Designing an antibody Fv against a phage tail fiber protein

The target is a phage tail fiber protein from Bosea sp. Root670, possibly a single domain of it: MANLTSYARKKLGDHLVGHAAWTMPSPVYLALFTADPGLSGSFAAEVAGGDYARVNISAALSDADPTSGLIVNSTIITFPTPSASWGVVSHVGLCDAAAAGNLLTRQPLSVARLISSGDPFMLLEGQIQFSFA

Our starting antibody Fv is: VH: EVQLQESGPSLVKPSQTLSLTCSVTGDSITKFKNSWIRKFPGNKLEYMGYIVSRRGIDYHPSLKSRISITRDTSKNQYYLQLNSVTTEDTATYYCARSGNSYWGQGTSVTVSS VL: DIVLTQSPATLSVTPGDSVSLSCRASQSVYPLLHWYQQKSHESPRLLIKYANQLMSGIPSRFSGSGSGTDFTLSINSVETEDFGMYFCQQVYQLLSTFGGGTKLEIK

Numbering runs sequentially along each chain. Antibody residues carry VH or VL, and unlabelled residues belong to the target. All structures and binding outcomes here are computational estimates, and none has been measured.

The site is mostly loops. On its polar side, VH R54 in CDR-H2 and VH R71 in the framework form salt bridges with D63, while VH S53 hydrogen-bonds to the backbone of L61. On its greasier side, VL Y30, VL L32 and VL Y50 rest against I76, P120, M122 and L124.

We begin with VH K31D+R54Y, which likely loses on binding to the starting design by a wide margin. Originally, VH K31 in CDR-H1 lies against V72, and VH R54 pairs with D63. The candidate has no reliable pose, so its contacts are unknown. Removing positive charge and adding negative charge near an aspartate is a plausible cause.

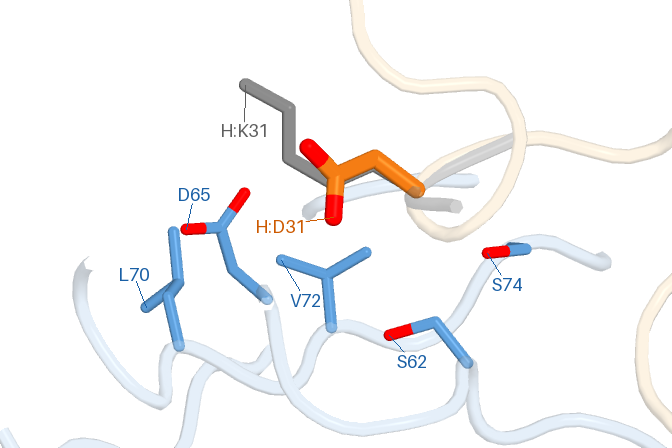
VH K31D, laid onto the starting pose, near D65, L70, V72 and S74, with the old side chain gray, the new one orange and target residues blue. Only one of the repeated predictions is pictured each time, with dashes for its possible hydrogen bonds; some don't hold up in repeat predictions, and the text doesn't count them.

Next comes VH V52Y+R55I, in CDR-H2, predicted to be harmful to binding. The tyrosine extends valine's contact with S74 to T75 and hydrogen-bonds to the A59 backbone. The isoleucine trades arginine's bond to S26 for contact with A59. CDR-H1 gains bonds to D65, but VH S53 lets go of L61 and VL Y30 of T81. The new contacts apparently do not repay the losses.

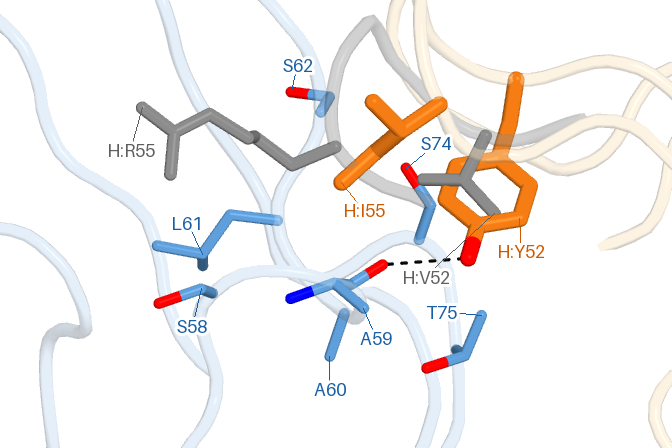
VH V52Y+R55I beside A59, L61, S74 and T75.

The predicted effect of VH F32Y + VL L94W on binding is favorable. VH position 32, in CDR-H1, only grazes S74 with either ring. In CDR-L3, the leucine touched just T75, whereas tryptophan also covers A59 and A60 and hydrogen-bonds to the I76 backbone. A broad ring suits such small residues, though we cannot divide the credit between the mutations. We carry both forward.

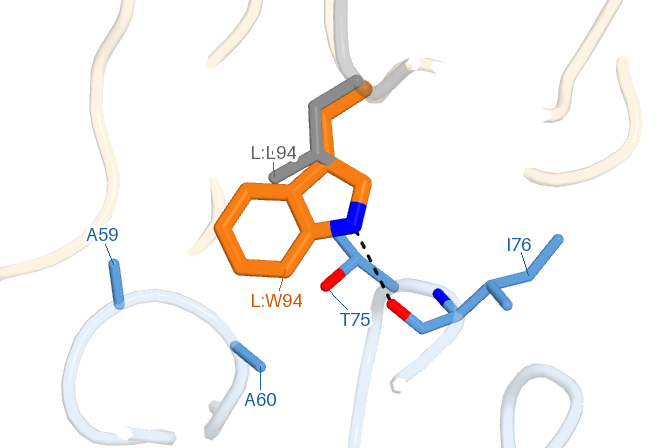
VL L94W with A59, A60, T75 and I76.

The VH R55Y variant is expected to perform on par with the best design so far. This CDR-H2 position gives up a hydrogen bond to S26 and settles against M24 instead. A polar contact for a nonpolar one seems an even trade, and the arginine stays.

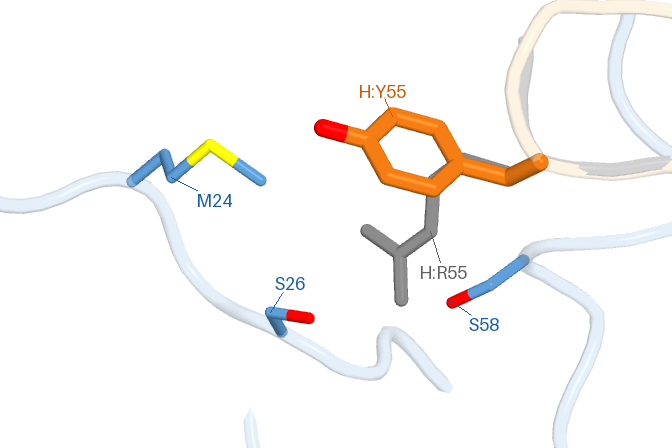
VH R55Y near M24, S26 and S58.

Against the best design so far, VL P31F likely wins on binding. The proline in CDR-L1 had no lasting contact with the target. Phenylalanine reaches M122 and L124, and the backbone of VH G99 picks up a hydrogen bond to E125. Covering those hydrophobic side chains with a ring is the natural explanation. This mutation acts alone, so it earns the credit, and we keep it.

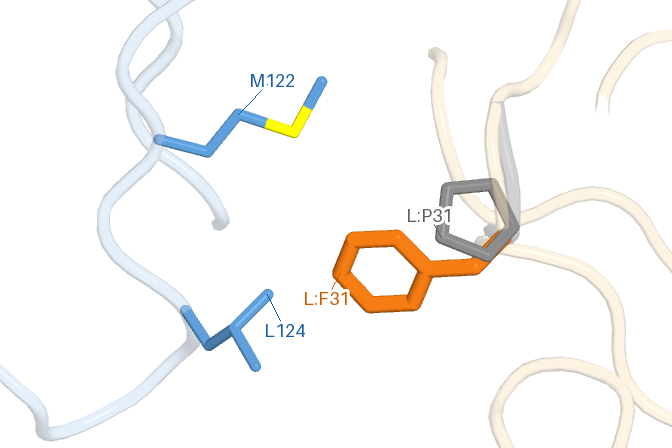
VL P31F alongside M122 and L124.

Now take VH R54N + VL Y30H, predicted to be very harmful to binding. Histidine in CDR-L1 still meets P120 and M122, as tyrosine did. Asparagine, however, hardly reaches D63, where arginine supplied packing, a backbone hydrogen bond and a salt bridge. VH K31 also slips off V72. The lost charge pair is the leading suspect, though the histidine may contribute.

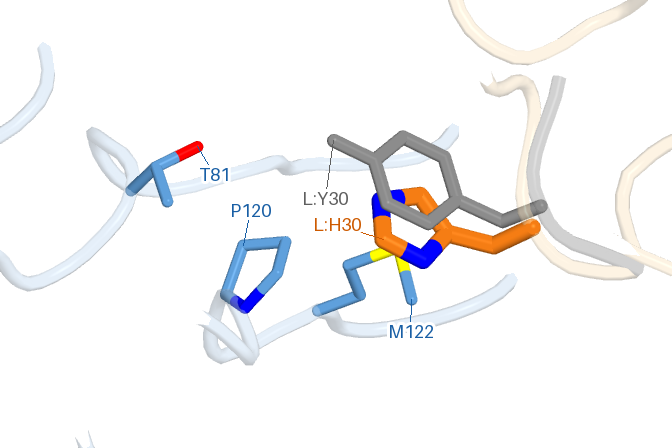
VL Y30H near T81, P120 and M122.

The computed effect of VL W94A on binding is neutral. Alanine keeps T75 but loses A59, A60 and the bond to I76, and the VH G99 bond to E125 disappears too. The contacts do not explain this tie. We keep the tryptophan, but it looks dispensable in this background, which cautions us against crediting it with the earlier gain.

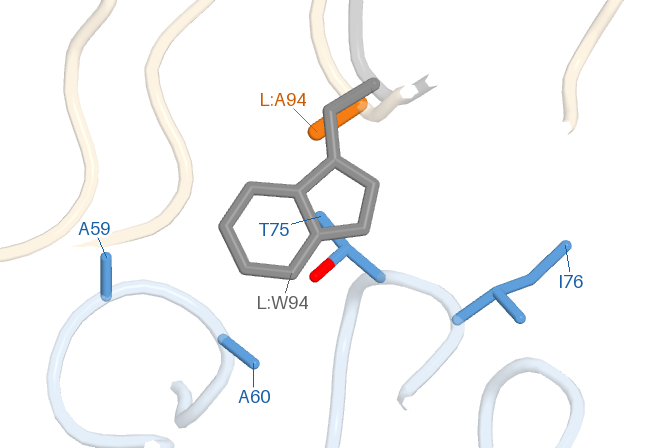
VL W94A with A59, A60, T75 and I76.

The VL L32A+W94T variant is predicted to perform worse than the best design so far. Threonine retains only T75, much as alanine did. In CDR-L1, shortening the leucine removes its contacts with I76 and M122. Elsewhere, VL Y92 gains T78 and VH K33 leaves T75. Since a small residue at VL 94 was tolerated, the missing leucine is the likelier cause.

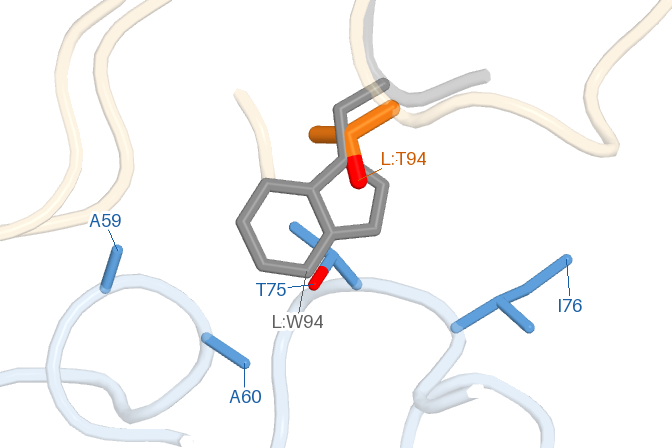
VL W94T beside A59, A60, T75 and I76.

VH R55N + VL Y30M+Y50F+W94L likely loses heavily on binding. The methionine keeps P120 and M122 and adds T78, while the CDR-L2 phenylalanine keeps L124 and adds I76. But the asparagine drops the bond to S26, the leucine retreats to T75, and VH R54 stops packing against D63. That disturbance may matter, though no single mutation can be blamed.

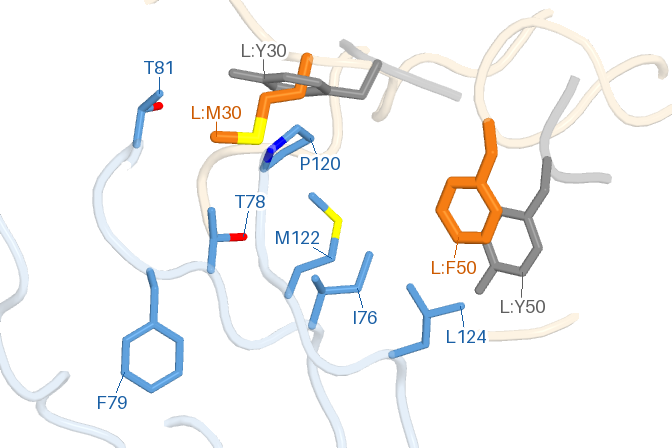
VL Y30M+Y50F among I76, T78, P120, M122 and L124.

VH G56E, in CDR-H2, is modelled as strongly harmful to binding. Glycine only brushed A59. Glutamate presses against it, while VH S53 loses its bond to L61 and VH K31 loses V72. Alanine offers the charge no partner, and the loop may need glycine's small size or backbone freedom.

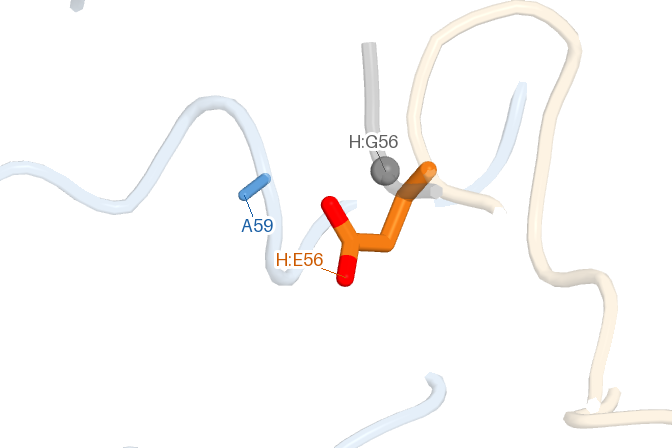
VH G56E next to A59.

The expected effect of VH K31L+V52L+G99Y + VL N52D on binding is favorable. VH L31 keeps V72 and the backbone bond to S74 and adds L70, a sensible match of hydrophobic side chains. VH L52 extends from S74 to A60 and T75. In CDR-H3, VH Y99 lies against E125, replacing glycine's backbone bond. VL position 52, in CDR-L2, has no steady contact before or after, and VH K33 switches from packing against T75 to hydrogen-bonding with it. Fuller packing probably helps, but the gain belongs to the set, which we carry forward.

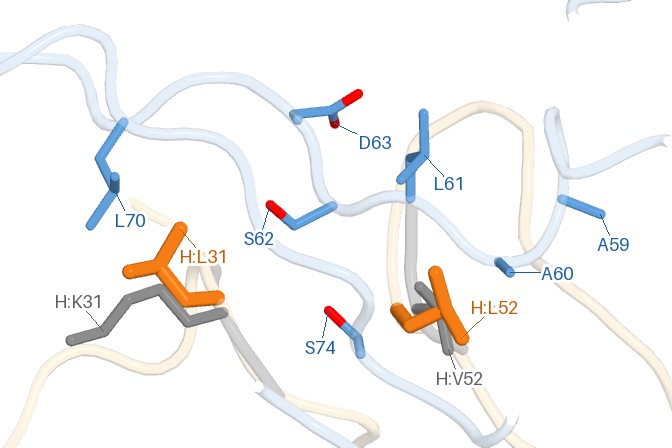
VH V52L+K31L near A60, L70 and S74.

The VH L31V+S53R+S98N + VL W94F variant is predicted to perform far worse than the best design so far. Valine loses L70 and V72, asparagine loses serine's CDR-H3 hydrogen bond to E125, and phenylalanine holds only T75. The arginine forms a salt bridge with D63 but abandons L61 and S62. The pose shifts, and VH L52 leaves A60 and T75. An extra charge pair seemingly cannot offset so much lost fit.

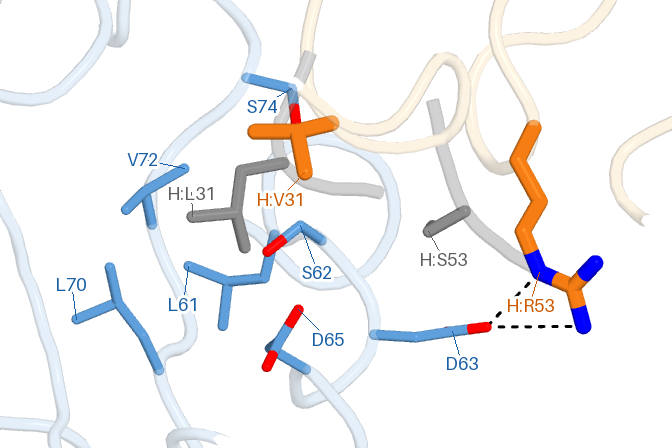
VH L31V+S53R near L61, D63, L70 and V72.

VH T30Y+L31F+S53N + VL Y30F likely loses on binding, and by a lot. Locally, it looks fine. In CDR-H1, VH Y30 adds D63 to P66, and VH F31 adds D65 to the leucine's contacts. The asparagine gives up S62 but bonds to the A59 and L61 backbones, and VL F30 keeps P120 and M122. Yet hydrogen bonds from VH K33 to T75 and VH R54 to D63 vanish, and VH L52 leaves A60. The larger side chains may be displacing their neighbours.

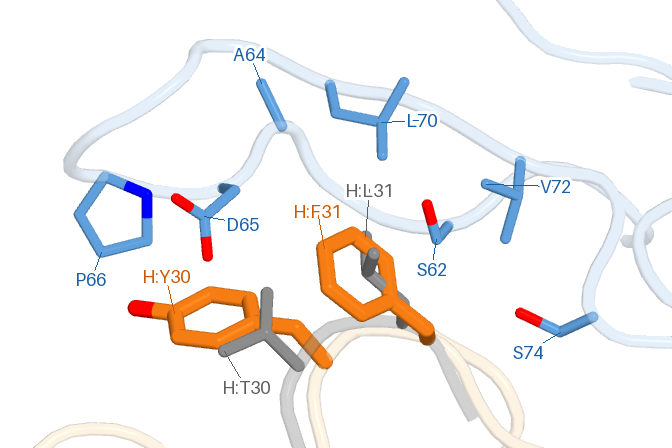
VH L31F+T30Y near D65, P66, L70 and V72.

VH S53Y + VL Y50H is predicted to be severely harmful to binding. The tyrosine touches A59 in place of serine's hold on L61 and S62, and the histidine scarcely reaches L124, where the original ring rested. CDR-H1 gains contacts with D65, but the same VH K33, L52 and R54 contacts disappear again. Both crowding at VH 53 and poorer coverage of L124 could contribute.

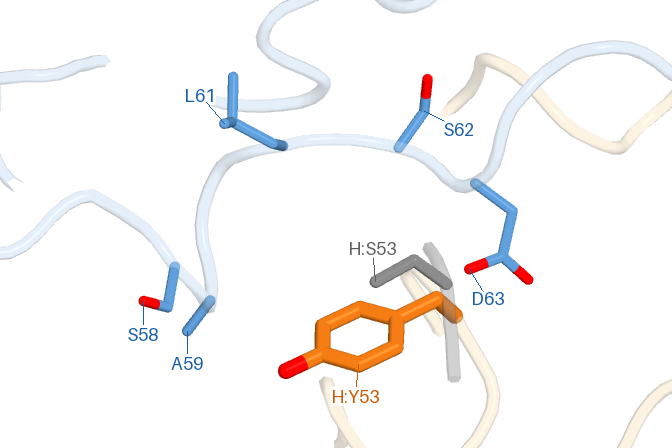
VH S53Y near A59, L61, S62 and D63.

The best design overall carries VH K31L+F32Y+V52L+G99Y + VL P31F+N52D+L94W. It is predicted to bind far better than the start, with a confidently modelled interface: VH: EVQLQESGPSLVKPSQTLSLTCSVTGDSITLYKNSWIRKFPGNKLEYMGYILSRRGIDYHPSLKSRISITRDTSKNQYYLQLNSVTTEDTATYYCARSYNSYWGQGTSVTVSS VL: DIVLTQSPATLSVTPGDSVSLSCRASQSVYFLLHWYQQKSHESPRLLIKYADQLMSGIPSRFSGSGSGTDFTLSINSVETEDFGMYFCQQVYQWLSTFGGGTKLEIK

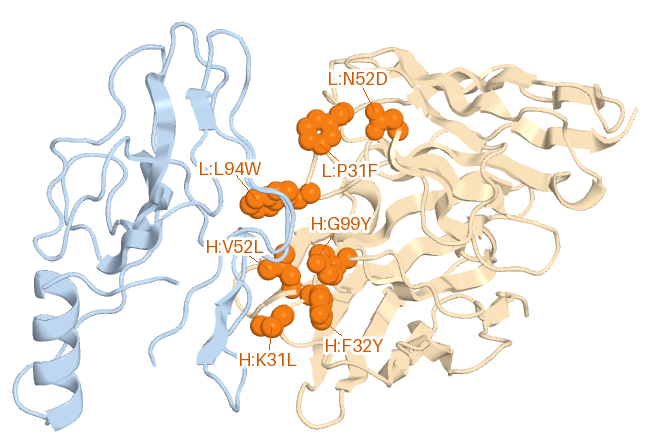
The final complex, with the target pale blue, the binder pale orange and side chains that differ from the start as orange spheres.

So what does this target want? The predictions favor hydrophobic cover over I76, P120, M122 and L124, supplied by VL Y30, F31, L32 and Y50, with the ring at VL 31 the best-supported gain. They favor positive charge at D63, from VH R54 and R71, flanked by a small serine at VH 53 and a glycine at VH 56. Leucines at VH 31 and 52, a lysine at VH 33 bonding to T75, and VH S98 and Y99 at E125 complete the favored arrangement, though none was tested alone. There is some freedom at VH 55, where tyrosine is tolerated, and at VL 94, where alanine is.

The predictions argue against glutamate at VH 56 and, on the evidence of combined mutations, against replacing VH R54, enlarging VH S53 or trimming VL L32. Above all, they favor new contacts that leave the existing hold on L61 and D63 intact.